# Shaping a minibinder against a MarR family regulator

The target was a MarR family transcriptional regulator from Actinomycetota.

Target sequence: MSRPEPVTDDPLTPEELERWTAWKHASDVVLERVRREVRTATGLSNADFGVLSIVADADGAVRQGRLCEETGWTQSRASNHLSRMERRELVEREVVPGGVLIHLTDEGRTLLGRARPVHAAAVRRHLLDRLDDDAHVAIARLADALG

Starting minibinder: GMSPRERIRQVAEESEELARRISEQLNSPGVSPERAERLQQIKEAAKDVAEEAYIFLTVHGDDSTEQEIEEYAEEYESDMRQVESDLDKVESS

A model of the two together, with the target as the first chain:
């Protein structure tokens, strides 16, 4: 009696595809410009910036499993990326009971502190300052609708 | 190329091409929402690999020994192969 409803995967109509393509294009352009500005100013990749932010927001330490949950990364991808960041002295890994704890180093904290103002300015320049009030309201309504 | 540095450059270039190919699939008619979401995730991974390889070559590589560069090349190649494998799974489903 409690069989779930089937999920439809009918193809997008041409009109739906046009709207999806426009959204995807605008999103790709904004994200690429923002990551380029952070990279140019700090040498940090988008993945570096994300890891540093997650660890910093967790008061300087987070379990690798939690990092994977927040990023959607596999353990293998996370392990490879964290190893590279550790060799660059941005994070340190500590084996603890139950897994691996990721610590933010002083160097990682310093570099993130330089990156965050650049990131904020880039987001304003390439997205927020380009939108009028109606557009901001529409985005907020969309975000509420998506939950 | 055969040098570790040339291998990293090749990863950057091939990963950019993977992202471009995925974008073409995302733009084609008939892509389901679920397939589009998975393709978008794989595209972002490809862009990450390409970006990191370029940063290594332009920012970090001059401070690395040949052995360290070899290790980086192997890791970037492994990451690219994972992206390729993930794409193959989506394309075969």

Every structure and every verdict on binding here came from computation, not from experiment.

## The middle of helix 2

Round 1 tried L26D+E51Y+Y72D, which ranked far lower than the starting design. Binder E51 had formed salt bridges with target R35 and R39, while Y72 had rested against target R84 and R87 and L26 had grazed target W20. Tyrosine cannot replace E51's charge, but the variant yielded no reliable pose, so the cause remained uncertain.

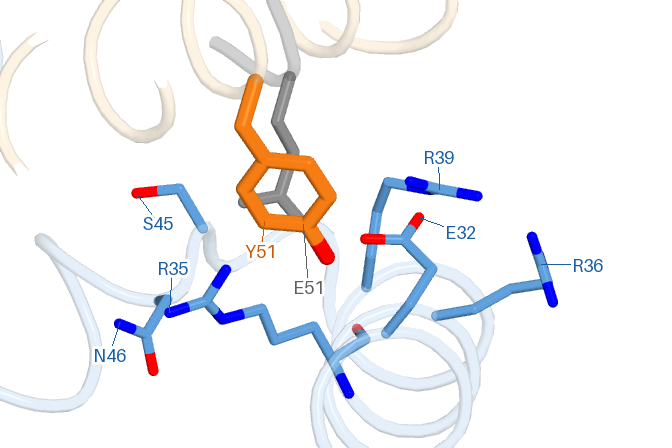
E51Y near target R35, R39, S45 and N46, with the old side chain in gray, the new one in orange and target residues in blue. Throughout, dashed lines are the polar contacts of just the one model drawn; the text goes by what most predictions agree on, which may be fewer bonds.

Q40N+E51P, in round 2, was predicted to be strongly deleterious, again without a dependable pose. Binder Q40 had only brushed target K24 and D28, making E51P the likelier culprit: proline removes the acid and tends to disrupt a helix.

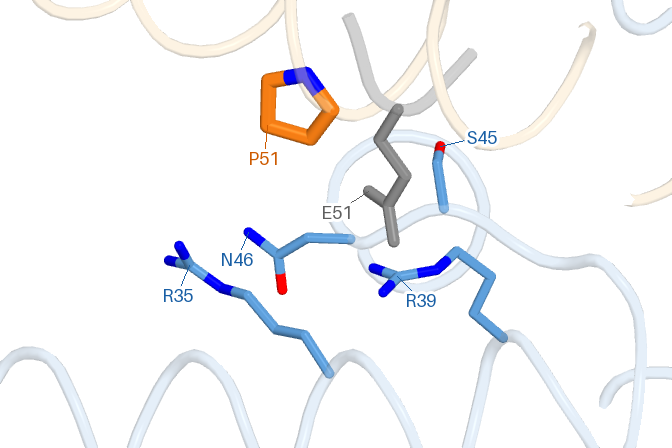
E51P with target R35, R39, S45 and N46.

In round 3, K47R+E52R was computed to be very unfavorable. Binder K47 had made slight contact with target E32 and R35, and E52 had lain against target H81. The variant could not be placed with confidence, though an extra positive charge facing this arginine-rich surface was a plausible problem.

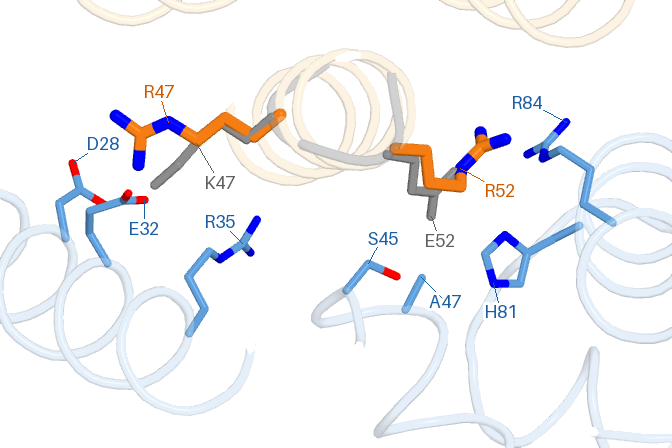
E52R and K47R, laid onto the earlier design's pose, with target D28, E32, R35, S45, H81 and R84.

Round 4's S32T+V49F+E52D ranked higher and replaced the starting design. Binder positions 32 and 49 had lacked steady contacts; now T32 met target D9 and D10, and F49 lay against target R77, as aromatic rings often do with arginine. The shorter acid, D52, hydrogen-bonded to target S45 and H81, despite sitting near the like charge of target D48. Any of the three could have contributed.

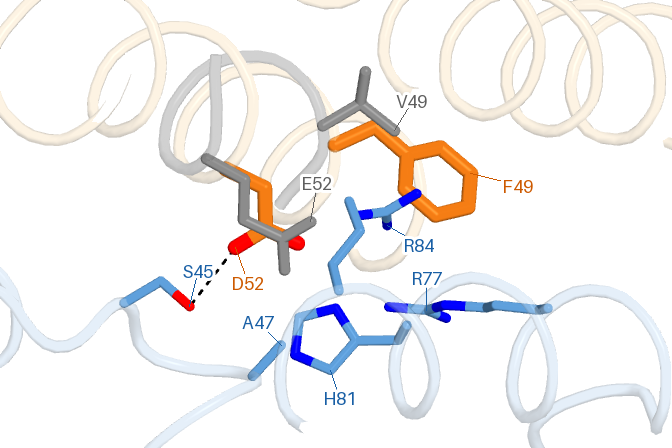
E52D and V49F with target S45, R77, H81 and R84.

## The loop and the neighboring helices

Round 5 added N27D+V31L, which was predicted to be beneficial and was carried forward. Binder position 27 traded a hydrogen bond to target T21 for a salt bridge with target K24. In the loop, L31 kept valine's backbone hydrogen bond and side-chain contact with target L12, and also reached target L17 and W20. Leucine's extra length seemed to suit that hydrophobic patch, although its effect was not separated from the new salt bridge.

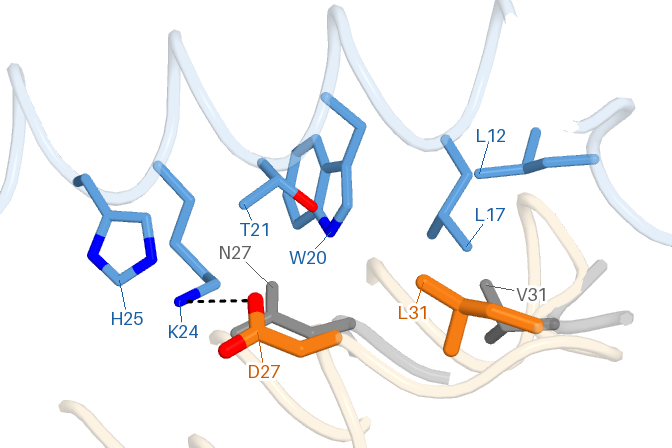
V31L and N27D with target L12, L17, W20, T21 and K24.

With S23L+F49W, round 6 ranked far below the best design so far. Binder W49 lay against target R77 just as phenylalanine had, and L23, like serine, only skimmed the target. Binder D79 stopped packing against target N80, but the contacts did little to explain so large a drop.

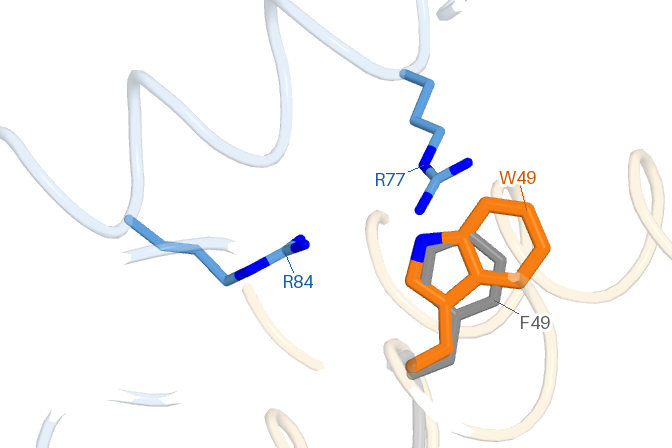
F49W with target R77 and R84.

A45S+E75A was computed to be unfavorable in round 7. The binder's new S45 hydrogen-bonded to target R77, which alanine had hardly reached. On helix 3, however, A75 kept only the contact with target N80 and gave up salt bridges to target R84 and R87. That loss probably outweighed the gain.

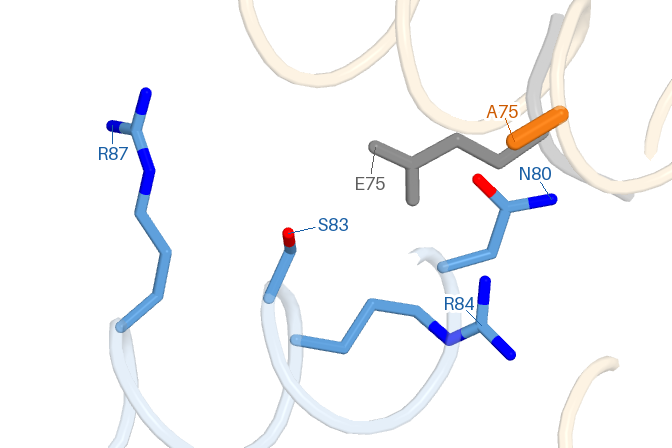
E75A with target N80, R84 and R87.

Round 8 introduced K43R+Y72I, which ranked higher and became the best design so far. Binder R43 preserved the salt bridge with target D28 and added packing against target K24, despite their like charges. I72 covered target R84 and R87 as tyrosine had, so a ring appeared unnecessary there. Elsewhere on the binder, Q40 settled against target W20, K47 paired with target D28, and E68 met target R87. The benefit may have come partly from these indirect changes.

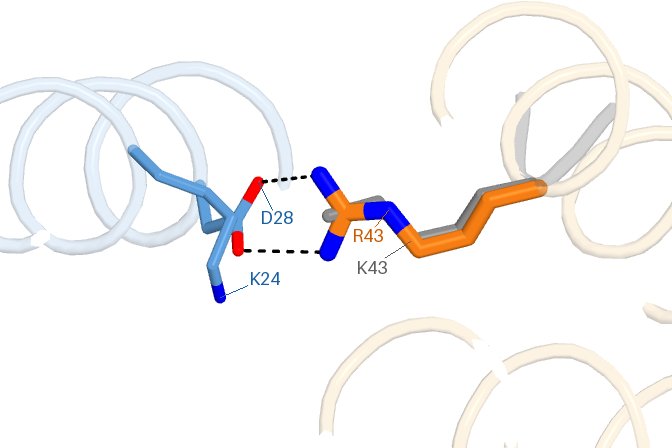
K43R with target K24 and D28.

## The loop and the start of helix 2

In round 9, L31Q+E75L was predicted to be highly deleterious. Polar Q31 lost leucine's hold on target L12, L17 and W20, and binder T32 and P33 lost contacts with target D9 and P11. Meanwhile L75 still touched target N80 but had no charge to offer target R84 and R87. Both ends of the interface were affected.

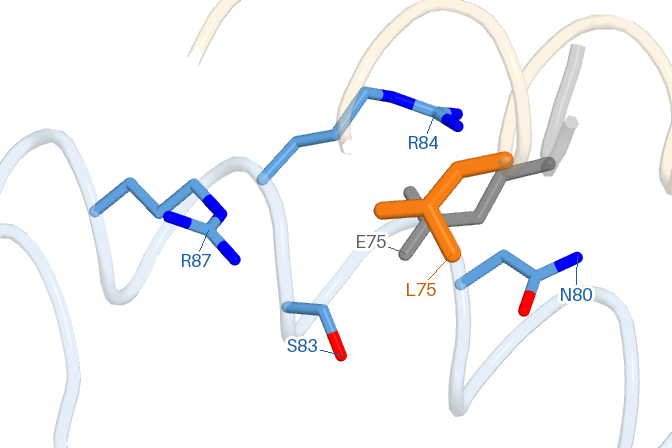
E75L with target N80, R84 and R87.

The round 10 pair, L31K+D52T, ranked much lower. Binder K31 made no steady contact, consistent with a charge being ill suited to the hydrophobic patch. T52 lost aspartate's hydrogen bonds to target S45 and H81, only grazing target H81 and R84. The whole pose shifted, and binder L26 came away from target W20 and K24.

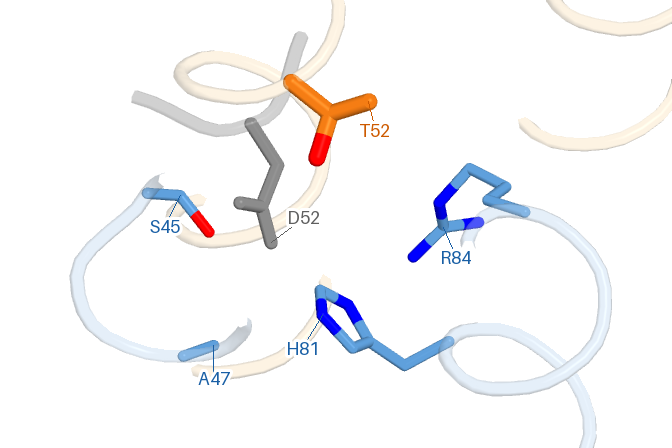
D52T with target S45, H81 and R84.

Round 11 restored two starting residues with L31V+T32S and was computed to be unfavorable. Binder V31 now had no steady contact, while S32 lost threonine's hydrogen bond to target D9 and its packing against target P11. Binder P33 and E34 also let go of target D9. Each substitution removed just one carbon, suggesting that the loop needed a close fit.

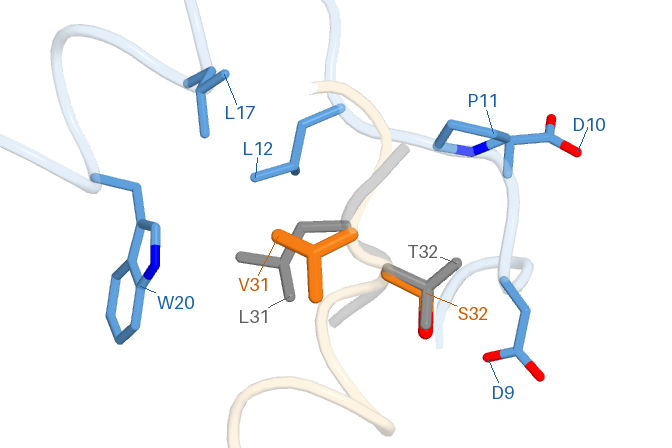
L31V and T32S with target D9, P11, L12, L17 and W20.

P33S+R43K+E68S ranked lower in round 12. Binder P33 had nestled against target D9 and L12, whereas serine only brushed target V7 and L12, and neighboring T32 lost contacts too. K43 retained the salt bridge to target D28 but not the packing on target K24, and S68 fell short of target R87. The cost may have been spread over all three sites.

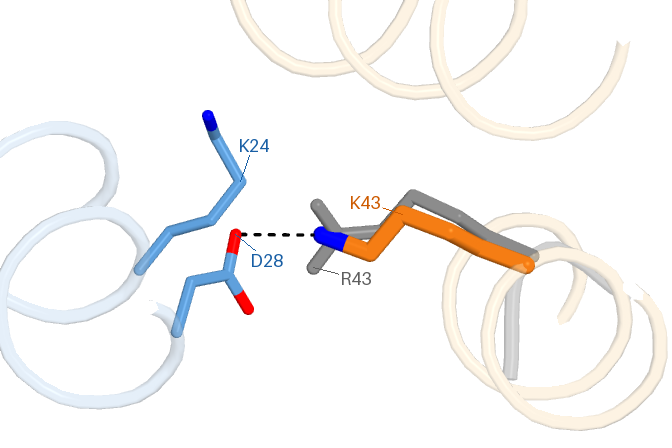
R43K with target K24 and D28.

## The two flanks of the interface

For round 13, S28N+H60N+E75D was predicted to be deleterious. Binder position 28 stayed marginal beside target L17, but N60 lost histidine's hydrogen bond and packing with target R88. D75 kept the negative charge yet formed neither salt bridge with target R84 and R87. Together with the alanine and leucine variants, this suggested that position 75 needed both charge and reach.

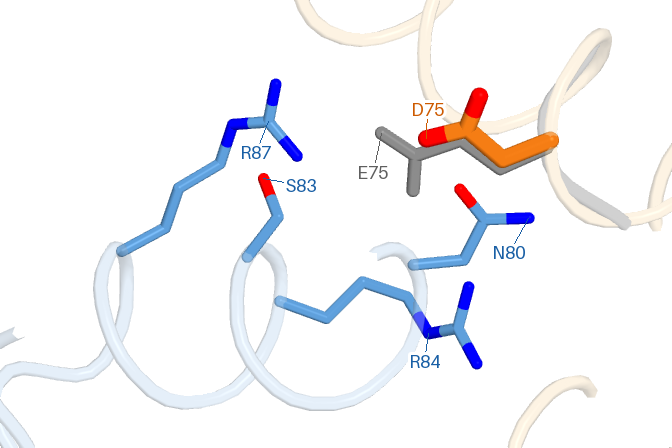
E75D with target N80, R84 and R87.

Round 14 tested Q40R+E71R, which was computed to be markedly unfavorable. Binder R71 turned a salt bridge with target R87 into a meeting of like charges. R40 abandoned glutamine's contact with target W20, and binder L26 and L31 left that tryptophan as well. Repulsion on one flank and lost packing on the other could both have mattered.

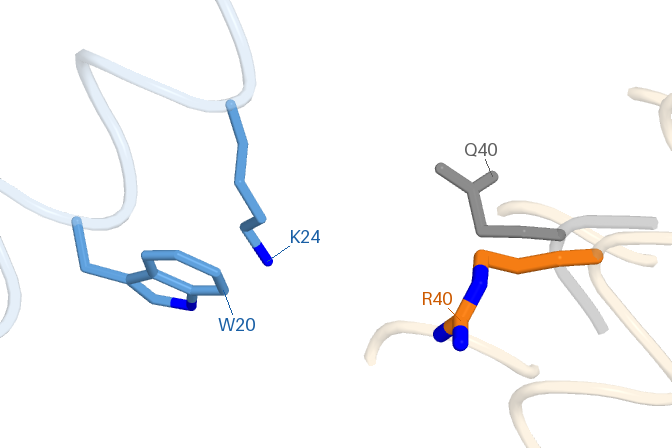
Q40R with target W20 and K24.

In round 15, P29Y+A36M+D52I ranked far lower. The larger side chains did find partners: binder Y29 lay against target P14 and L17, and M36 touched target L12 as well as W20. But binder L26 and L31 lost W20, perhaps crowded out. I52 packed against target H81 and R84 and could not replace aspartate's hydrogen bonds.

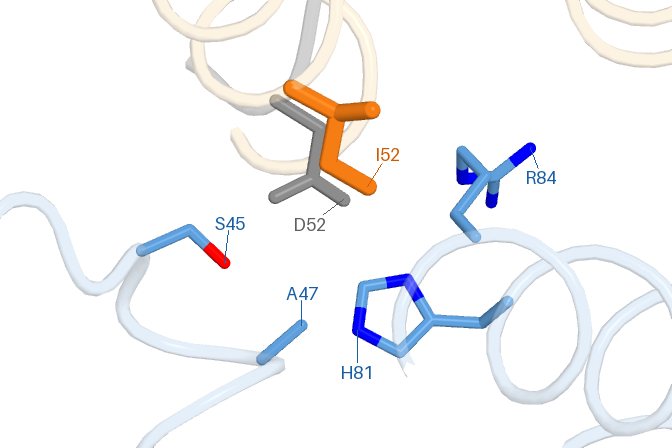
D52I with target S45, H81 and R84.

L26Y+A45E was predicted to be deleterious in round 16. Binder E45 gained a salt bridge with target R77, but Y26 kept only its contact with target K24, losing the packing and backbone hydrogen bond to target W20. Binder L31 also lost W20, and D27 lost its salt bridge to K24. The bulkier ring probably unsettled this cluster.

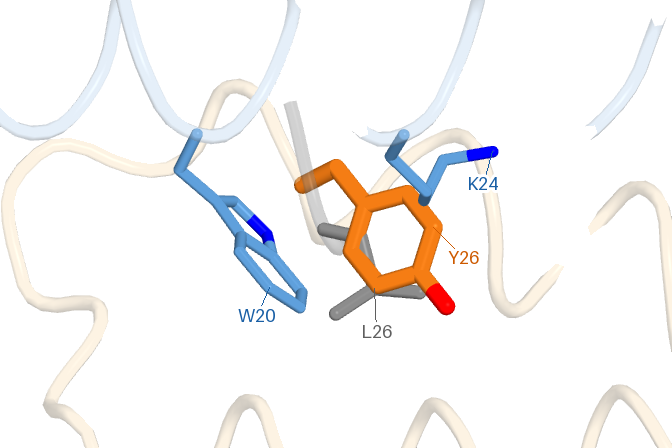
L26Y with target W20 and K24.

## The whole interface

The round 8 design was the best overall, ranking far above the start with a confidently predicted interface. It carried N27D+V31L+S32T+K43R+V49F+E52D+Y72I.

Final sequence: GMSPRERIRQVAEESEELARRISEQLDSPGLTPERAERLQQIREAAKDFAEDAYIFLTVHGDDSTEQEIEEIAEEYESDMRQVESDLDKVESS

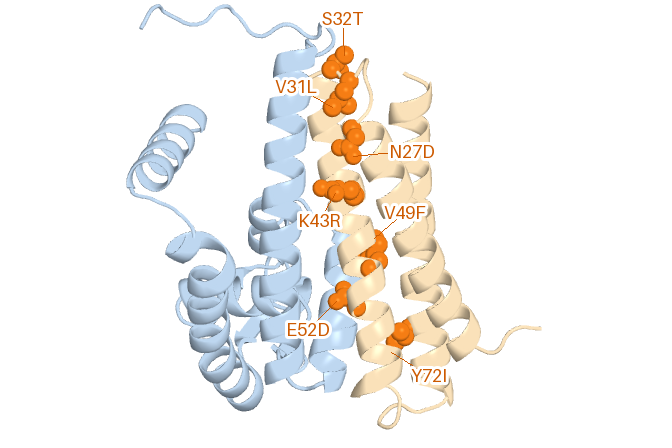
The final complex, with the target in pale blue, the binder in pale orange and side chains that differ from the start as orange spheres.

Substitutions always came in groups, so preferences at single positions remained inferences. Around target L12, L17 and W20, the predictions favored leucines at binder positions 26 and 31, with A36 and Q40 alongside and T32 and P33 against target D9. Nearby, binder D27 suited target K24, and binder R43 and K47 suited target D28.

Across the target's arginines, the predictions favored well-placed acids: binder D48 for R35 and R77, E51 for R35 and R39, E71 for R87, and the long E75 for R84 and R87. Position 52 did best as a short acid hydrogen-bonding to target S45 and H81. Binder F49, I55 and I72 supplied packing against the arginines, while H60 held target R88.

The predictions argued against removing those acids, facing the arginines with more positive charge, making position 31 polar or smaller, and adding bulk around target W20.